The target was a bacterial transcriptional activator domain-containing protein from Kitasatospora indigofera.

Target sequence: MTCNDANFEHLAERGLPQGAAGVLDLEAALRLVRGKPFDGDAGAHTWAAPLVQTMNTKIVTVAHTIAFQRIQDEVLDIDAARHAISTGLDVEPAAEVLYRDWMRVEHRAGNPVALRQFIAQVRQMAAEMGFDDVQDKTEQLIQQLTTSRGTAKLR

Starting binder, a nanobody numbered sequentially along its chain: QVQLQESGGGLVQPGGSLRLSCAASGSISSRNLMGWYRQTPGNQRELVATISSFGNTRYADSLKGRFTISRENAENTVYLQMNSLKPEDTAIYYCKYWDFSRGPGIDSYWGQGTQVTVSS

Predicted starting complex, target first:
Amino acid sequence: MTCNDANFEHLAERGLPQGAAGVLDLEAALRLVRGKPFDGDAGAHTWAAPLVQTMNTKIVTVAHTIAFQRIQDEVLDIDAARHAISTGLDVEPAAEVLYRDWMRVEHRAGNPVALRQFIAQVRQMAAEMGFDDVQDKTEQLIQQLTTSRGTAKLR
Amino acid sequence: QVQLQESGGGLVQPGGSLRLSCAASGSISSRNLMGWYRQTPGNQRELVATISSFGNTRYADSLKGRFTISRENAENTVYLQMNSLKPEDTAIYYCKYWDFSRGPGIDSYWGQGTQVTVSS
Repeated sequence: MTCNDANFEHLAERGLPQGAAGVLDLEAALRLVRGKPFDGDAGAHTWAAPLVQTMNTKIVTVAHTIAFQRIQDEVLDIDAARHAISTGLDVEPAAEVLYRDWMRVEHRAGNPVALRQFIAQVRQMAAEMGFDDVQDKTEQLIQQLTTSRGTAKLR
Repeated sequence: QVQLQESGGGLVQPGGSLRLSCAASGSISSRNLMGWYRQTPGNQRELVATISSFGNTRYADSLKGRFTISRENAENTVYLQMNSLKPEDTAIYYCKYWDFSRGPGIDSYWGQGTQVTVSS
């Protein structure tokens, strides 16, 4: 565990319970994700695997939380939301929750081409990973966003 | 453009172990997954395990606990440690690489496969 890992955990623990007020701490935490967790870990890819999995889960949770709060903002900082989602997808490219977040960002931003692209990508990801279909939540969101444009309120 | 080279297959007795390796070379993306599938004659390839460049793993439910996937990023190499092998694990094992960084689609690449045979 590196110094950046401990700093990440501190900022995440402080920011996660605070909703919108915690977003700046969470974004600061995410900026510490510059490379792979435990990257200097003496090449110990098997003995460190549980610690790596735990840290990666936290990174994805932080990314999702930032995106969720930014999507709720009165003025959407599109780039901040995209950056958070992209960082989380670097860690776990199969994280459907982050695809849902990205679809919400692009829908709210009025980007129907990007929205269709992420819908196609999440469906291909599910097929490639051996899932039968995307999760029910993802399918429901796709239907909501492709039949309700621009005025739908997201929860 | 990614090339995959598998190794480590072979003949092993029931209860034995094997370690498969797959080295990726070429245009390695920043957002990728690597993993293993297996295939018996007349059946579709089935997912065994995947691992991201950050070390996040997924396993087929039926294989969890006996197989471990790991990754050495300096060499872009993934490993599949297979323990407590059973005759039903006999299959061709294929390495797969997914590139998530290129536009709306996901590009994927397969290795040539390596035979694993579990027989007394």

All structures and binding effects described here were predicted by computation, and none was measured in a laboratory.

Where F100L and G105T were made in CDR3, the binder's predicted affinity fell sharply. F100 had packed against target P93 and M125, whereas G105 only grazed target Q121 and Q124. The variant could not be placed reliably. A smaller side chain at 100 or a stiffer backbone at 105 could have been responsible.

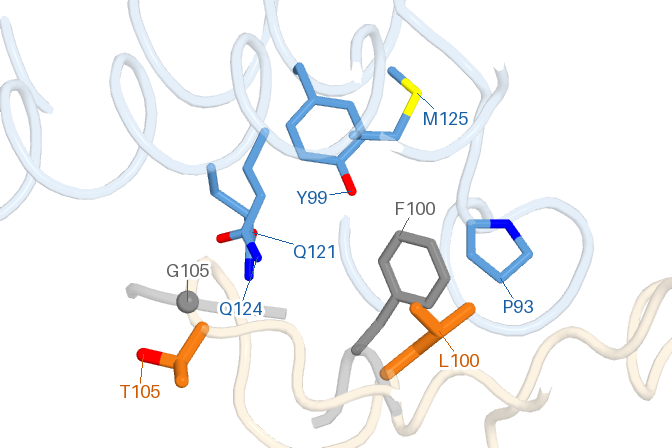
F100L and G105T overlaid on the earlier pose near target P93, Q121, Q124 and M125, with old side chains gray, new ones orange and target residues blue. Here and below, any dashes link polar atoms that lie close in one sampled model; the text goes by what most predictions agree on, which may be fewer bonds.

For N32I in CDR1 with I106Q in CDR3, predicted binding became much worse. N32 had scarcely reached target P93, but I106 had lain against target Q121, Q124 and M125, with a backbone hydrogen bond to Q124. No dependable pose emerged. Polar glutamine may have suited that surface poorly, although N32I could also have contributed.

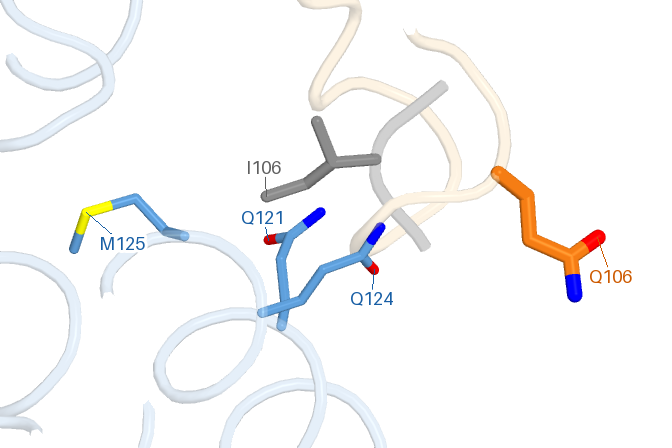
I106Q overlaid on the earlier pose beside target Q121, Q124 and M125.

S53N in CDR2 with G103E in CDR3 left the binder about as sticky toward the target as before, by prediction. S53 had brushed target K36 and D90, and N53 packed against K36. Position 103 exchanged a marginal contact with target Q121 for one with F118. Both positions appeared peripheral, and the starting design remained the running best.

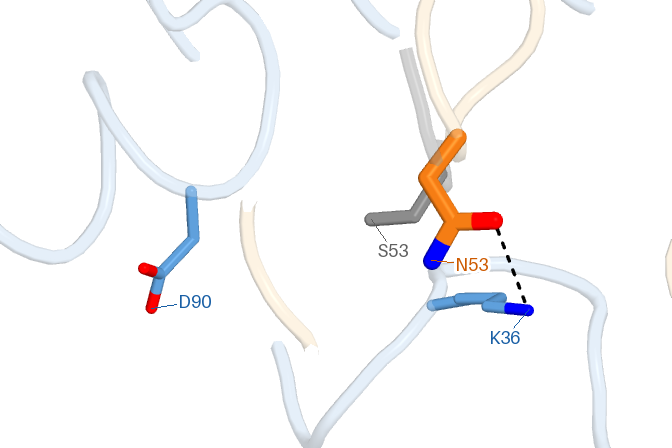
S53N beside target K36 and D90.

The predicted change in binding for R31K in CDR1 with W98R in CDR3 was a large decrease. R31 had formed a salt bridge with target D90, hydrogen-bonded to the side chain and backbone of S86, and packed along L89, D90 and P93. W98 had rested on target E128 and M129. The variant's placement was uncertain. Lysine kept the charge but lacked arginine's multiple donor nitrogens, while R98 put a charge beside a methionine, so either could have hurt.

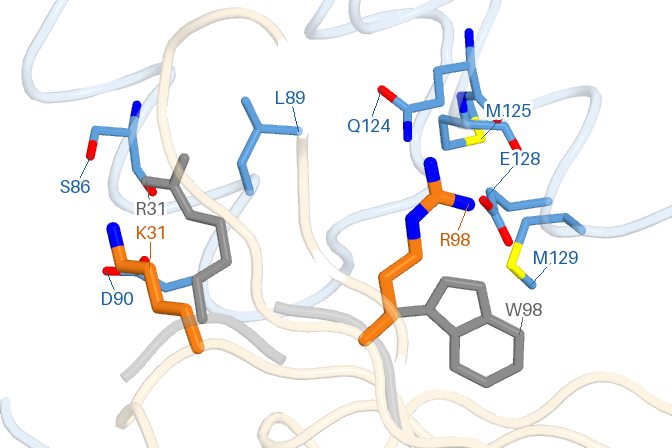
R31K and W98R overlaid on the earlier pose near target S86, L89, D90, E128 and M129.

With G103H and I106T in CDR3, modelled affinity dropped steeply. G103 had made little contact, whereas threonine shortened the side chain that covered target Q121, Q124 and M125 and added a hydroxyl. Position 106 was the likelier cause, but without a trustworthy pose this remained an inference.

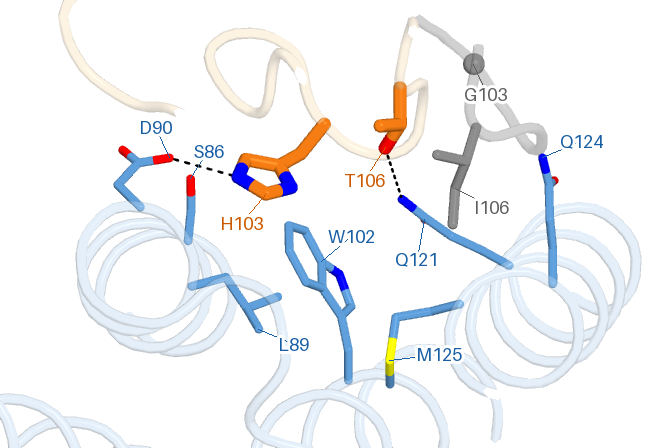
I106T and G103H, with target residues including Q121, Q124 and M125.

In the case of I106E alone, predicted binding became much worse, and no convincing complex was obtained. This isolated the importance of position 106. A carboxylate was probably costly to bury against target M125, particularly on a helix that also carried the acidic E128.

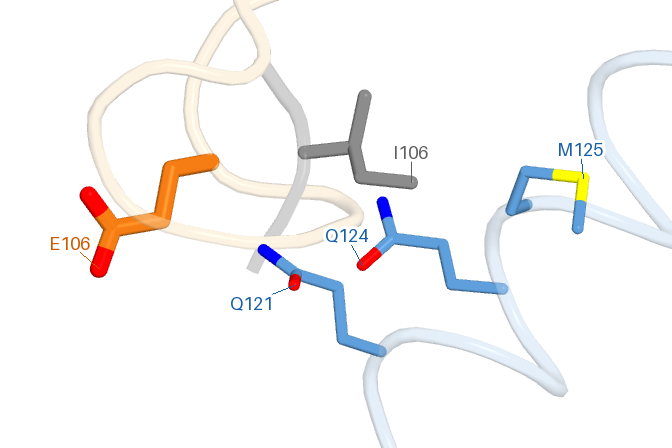
I106E overlaid on the earlier pose beside target Q121, Q124 and M125.

S52G in CDR2 with F100Y in CDR3 rendered the modelled binder far less sticky. S52 had hydrogen-bonded to the backbone of target V91, and glycine had no side chain to do so. Tyrosine added a hydroxyl to the ring that had sat on target P93 and M125. The pose became unreliable, and the two effects could not be separated.

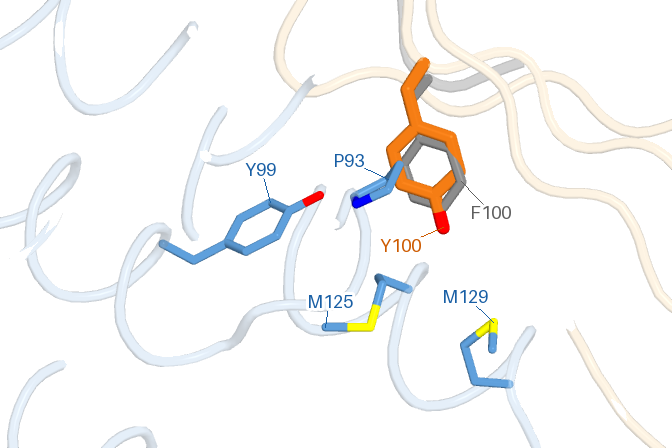
F100Y overlaid on the earlier pose near target P93, Y99, M125 and M129.

The computed effect of L33Y in CDR1 with R58L in CDR2 was a large decrease in binding. L33 had fitted against target P93 and M129, and R58 had formed a salt bridge with target E92. Tyrosine may have crowded the first site, and leucine could not supply the charge at the second. No binding mode was well supported.

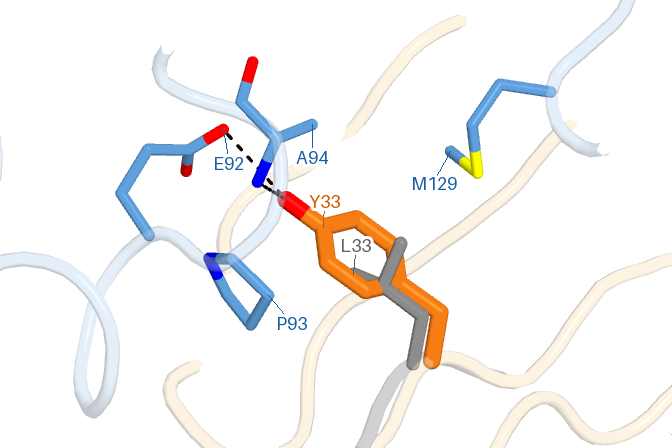
L33Y near target E92, P93, A94 and M129.

Where L33A in CDR1 and P104S in CDR3 were combined, predicted affinity fell markedly. Alanine removed most of the side chain that had met target P93 and M129, while serine replaced a rigid proline resting on target Q117. Lost packing or a looser loop might explain the result, but the variant had no reliable pose.

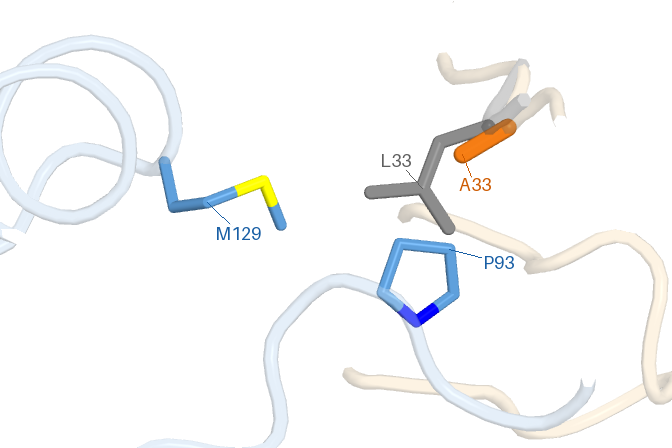
L33A overlaid on the earlier pose beside target P93 and M129.

For F54I with T57V, both in CDR2, predicted binding became worse. The F54 ring had spanned target V33, K36, P37, D90 and V91, and its backbone had hydrogen-bonded to target N56. T57 had bonded to target Q53 through both backbone and side chain. The new pose was uncertain, but the branched replacements offered neither a broad ring nor a hydroxyl.

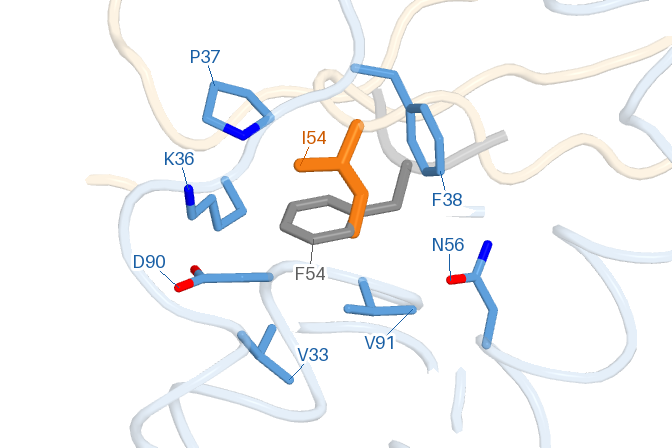
F54I among target V33, K36, P37, N56, D90 and V91.

T57V in CDR2 with I106Q in CDR3 made the binder much less sticky in the prediction, again without a credible pose. Valine removed the hydroxyl directed at target Q53, and glutamine put an amide against target M125. Every replacement of I106 so far had been more polar and had accompanied a large loss, which pointed toward that position.

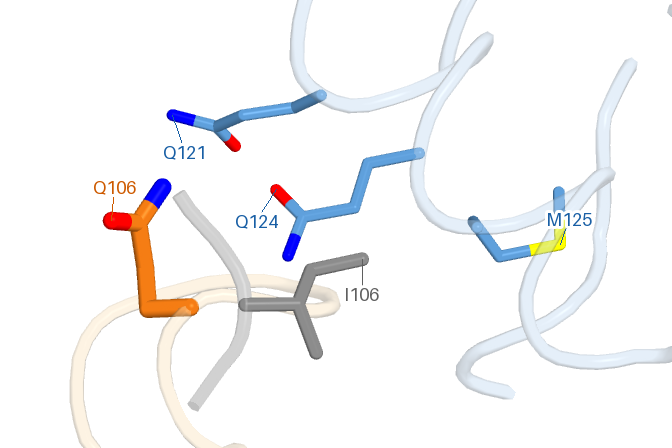
I106Q beside target Q121, Q124 and M125.

The predicted change for R31F alone, in CDR1, was a large decrease in binding, with no well-defined complex. Phenylalanine could in principle pack against target L89 and P93, but could neither pair with D90 nor hydrogen-bond to S86. The polar head of arginine therefore appeared important.

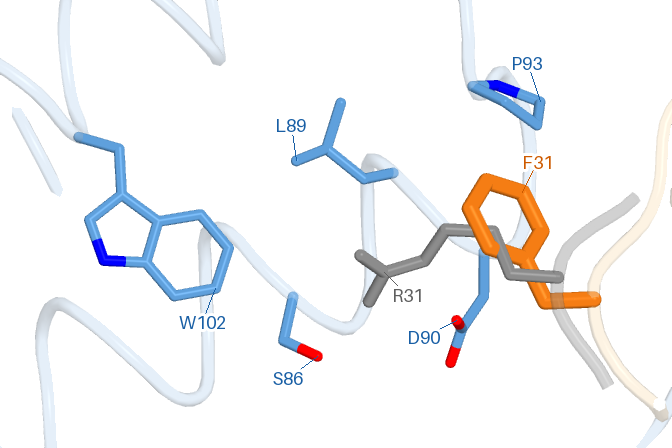
R31F overlaid on the earlier pose near target S86, L89, D90 and P93.

Where N56T was made in CDR2, the binder's predicted affinity climbed. The asparagine had hydrogen-bonded to target Q53 and E92 and packed against the target's own N56. Threonine instead bonded to target N56 and the backbone of V91, and packed against E92. Its short, branched side chain probably placed a hydroxyl well between these partners. This variant became the running best.

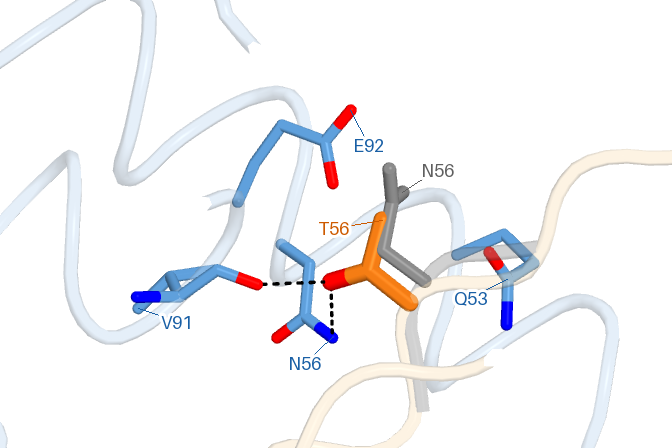
Binder N56T among target Q53, N56, V91 and E92.

With L33A alone added to that design, predicted binding became much worse. Leucine had packed against target P93 and M129, whereas alanine kept no stable contact. A backbone hydrogen bond from binder G55 to target Q53 also disappeared. The CDR1 leucine seemed to fill a hydrophobic gap and help seat the neighbouring loop.

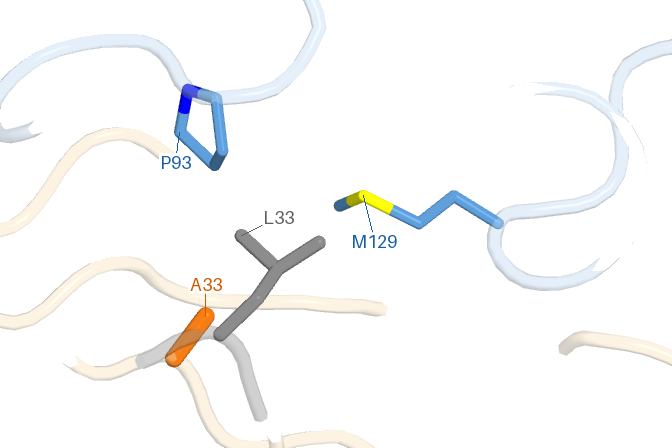
L33A beside target P93 and M129.

T50E with R58P, both in CDR2, rendered the modelled binder far less sticky. T50 had packed against target M129, while R58 only skimmed target E92, M129 and F131 in the running best. Glutamate brought a charge toward the methionine, and proline may have distorted the binder's strand. No secure pose was available to distinguish these explanations.

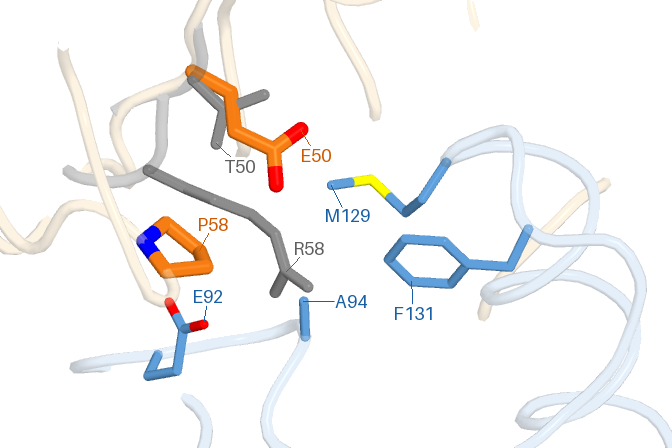
R58P and T50E overlaid on the earlier pose near target E92, A94, M129 and F131.

The computed change in binding for F54Y with T57F, both in CDR2, was an increase. Y54 retained the contacts with target D90, V91 and N56, exchanged packing on V33 for K36 and P37, and hydrogen-bonded to the K36 backbone. F57 gave up threonine's side-chain bond to target Q53 but kept the backbone bond and packed against A49 and Q53. Elsewhere, binder L47 gained packing on target M129 as W98 lost it, and the G55 bond to Q53 disappeared. Broader aromatic coverage plausibly outweighed the losses, although neither substitution was tested alone. Both entered the running best.

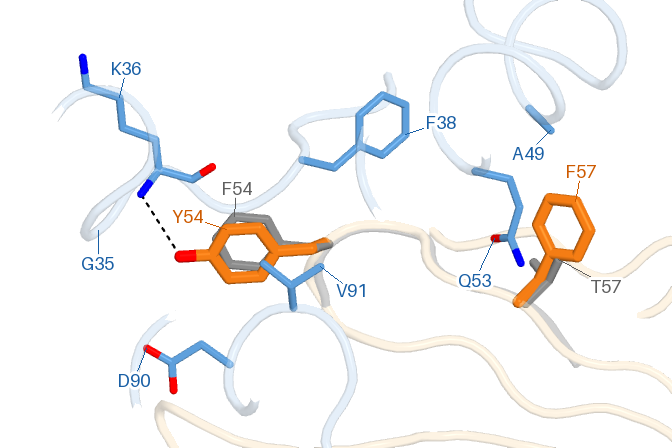
F54Y and T57F near target K36, A49, Q53, D90 and V91.

Where S53F and T56I were introduced in CDR2, predicted affinity dropped steeply. S53 had lightly touched target P37, F38 and D90, and F53 found no lasting contact. I56 packed against target N56, V91 and E92 but lacked both of threonine's hydrogen bonds. Binder W98 regained target M129, but L33 lost P93 and Y54 lost K36. The missing hydroxyl, the added bulk or both may have unsettled the loop.

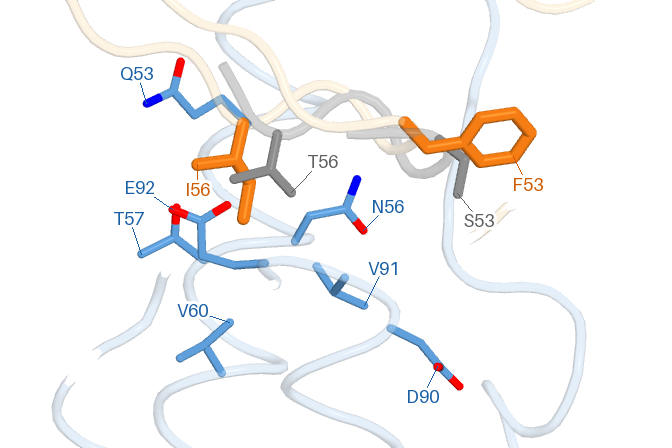
Binder T56I and S53F near target Q53, N56, D90, V91 and E92.

For G55M in CDR2 with W98F in CDR3, predicted binding improved. M55, like glycine, only grazed the surface around target V52, Q53 and N56, so its contacts explained little. W98 had hydrogen-bonded to target E128, whereas F98 packed against E128 and M129. Binder Y37 gained packing on M129 and a hydrogen bond to its backbone, and S53 packed against target K36. Binder L47 lost M129, and Y54 lost its bond to the K36 backbone. The smaller ring may have allowed a closer fit around M129, but its contribution was not isolated. Both substitutions were retained.

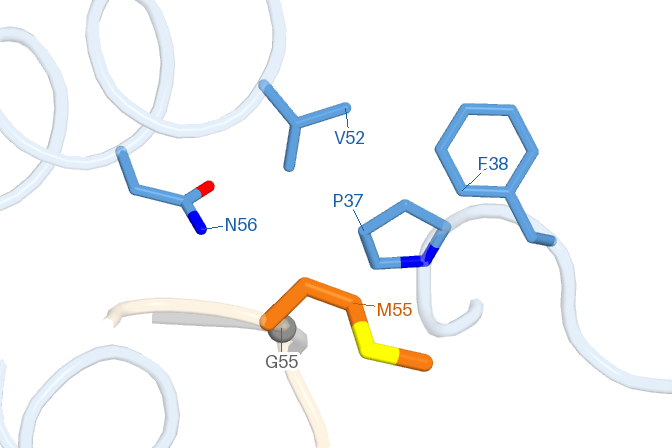
G55M beside target P37, F38, V52 and N56.

The best design overall carried F54Y, G55M, N56T, T57F and W98F. It was predicted to bind far better than the starting nanobody, with a confidently modelled interface.

Final sequence: QVQLQESGGGLVQPGGSLRLSCAASGSISSRNLMGWYRQTPGNQRELVATISSYMTFRYADSLKGRFTISRENAENTVYLQMNSLKPEDTAIYYCKYFDFSRGPGIDSYWGQGTQVTVSS

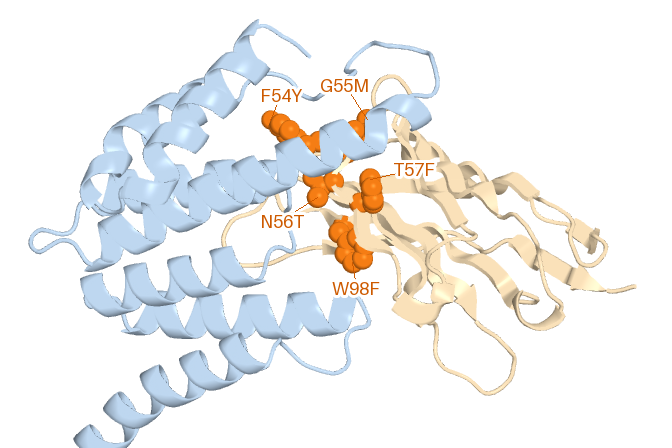
The whole final complex, with the target pale blue, the binder pale orange and side chains differing from the start as orange spheres.

Overall, the predictions favored hydrophobic cover of target P93, M125 and M129, flanked by polar anchors. Single substitutions supported arginine at binder position 31 for target S86 and D90, leucine at 33 for P93 and M129, isoleucine at 106 for Q124 and M125, and threonine at 56 for N56 and the V91 backbone. Paired substitutions suggested aromatic rings at 54 for target K36, P37, D90 and V91, at 57 for A49 and Q53, at 98 for E128 and M129, and at 100 for P93 and M125. The best design also kept the S52 hydrogen bond to target V91 and salt bridges from R58 to E92 and from K96 to E128, none tested individually.

The predictions disfavored removing the charge at 31, truncating 33 and placing an acid at 106. Less certainly, they argued against other polar residues at 106, charges facing target M129 from 50 or 98, replacing F100, and combining a bulky 53 with a purely hydrophobic 56.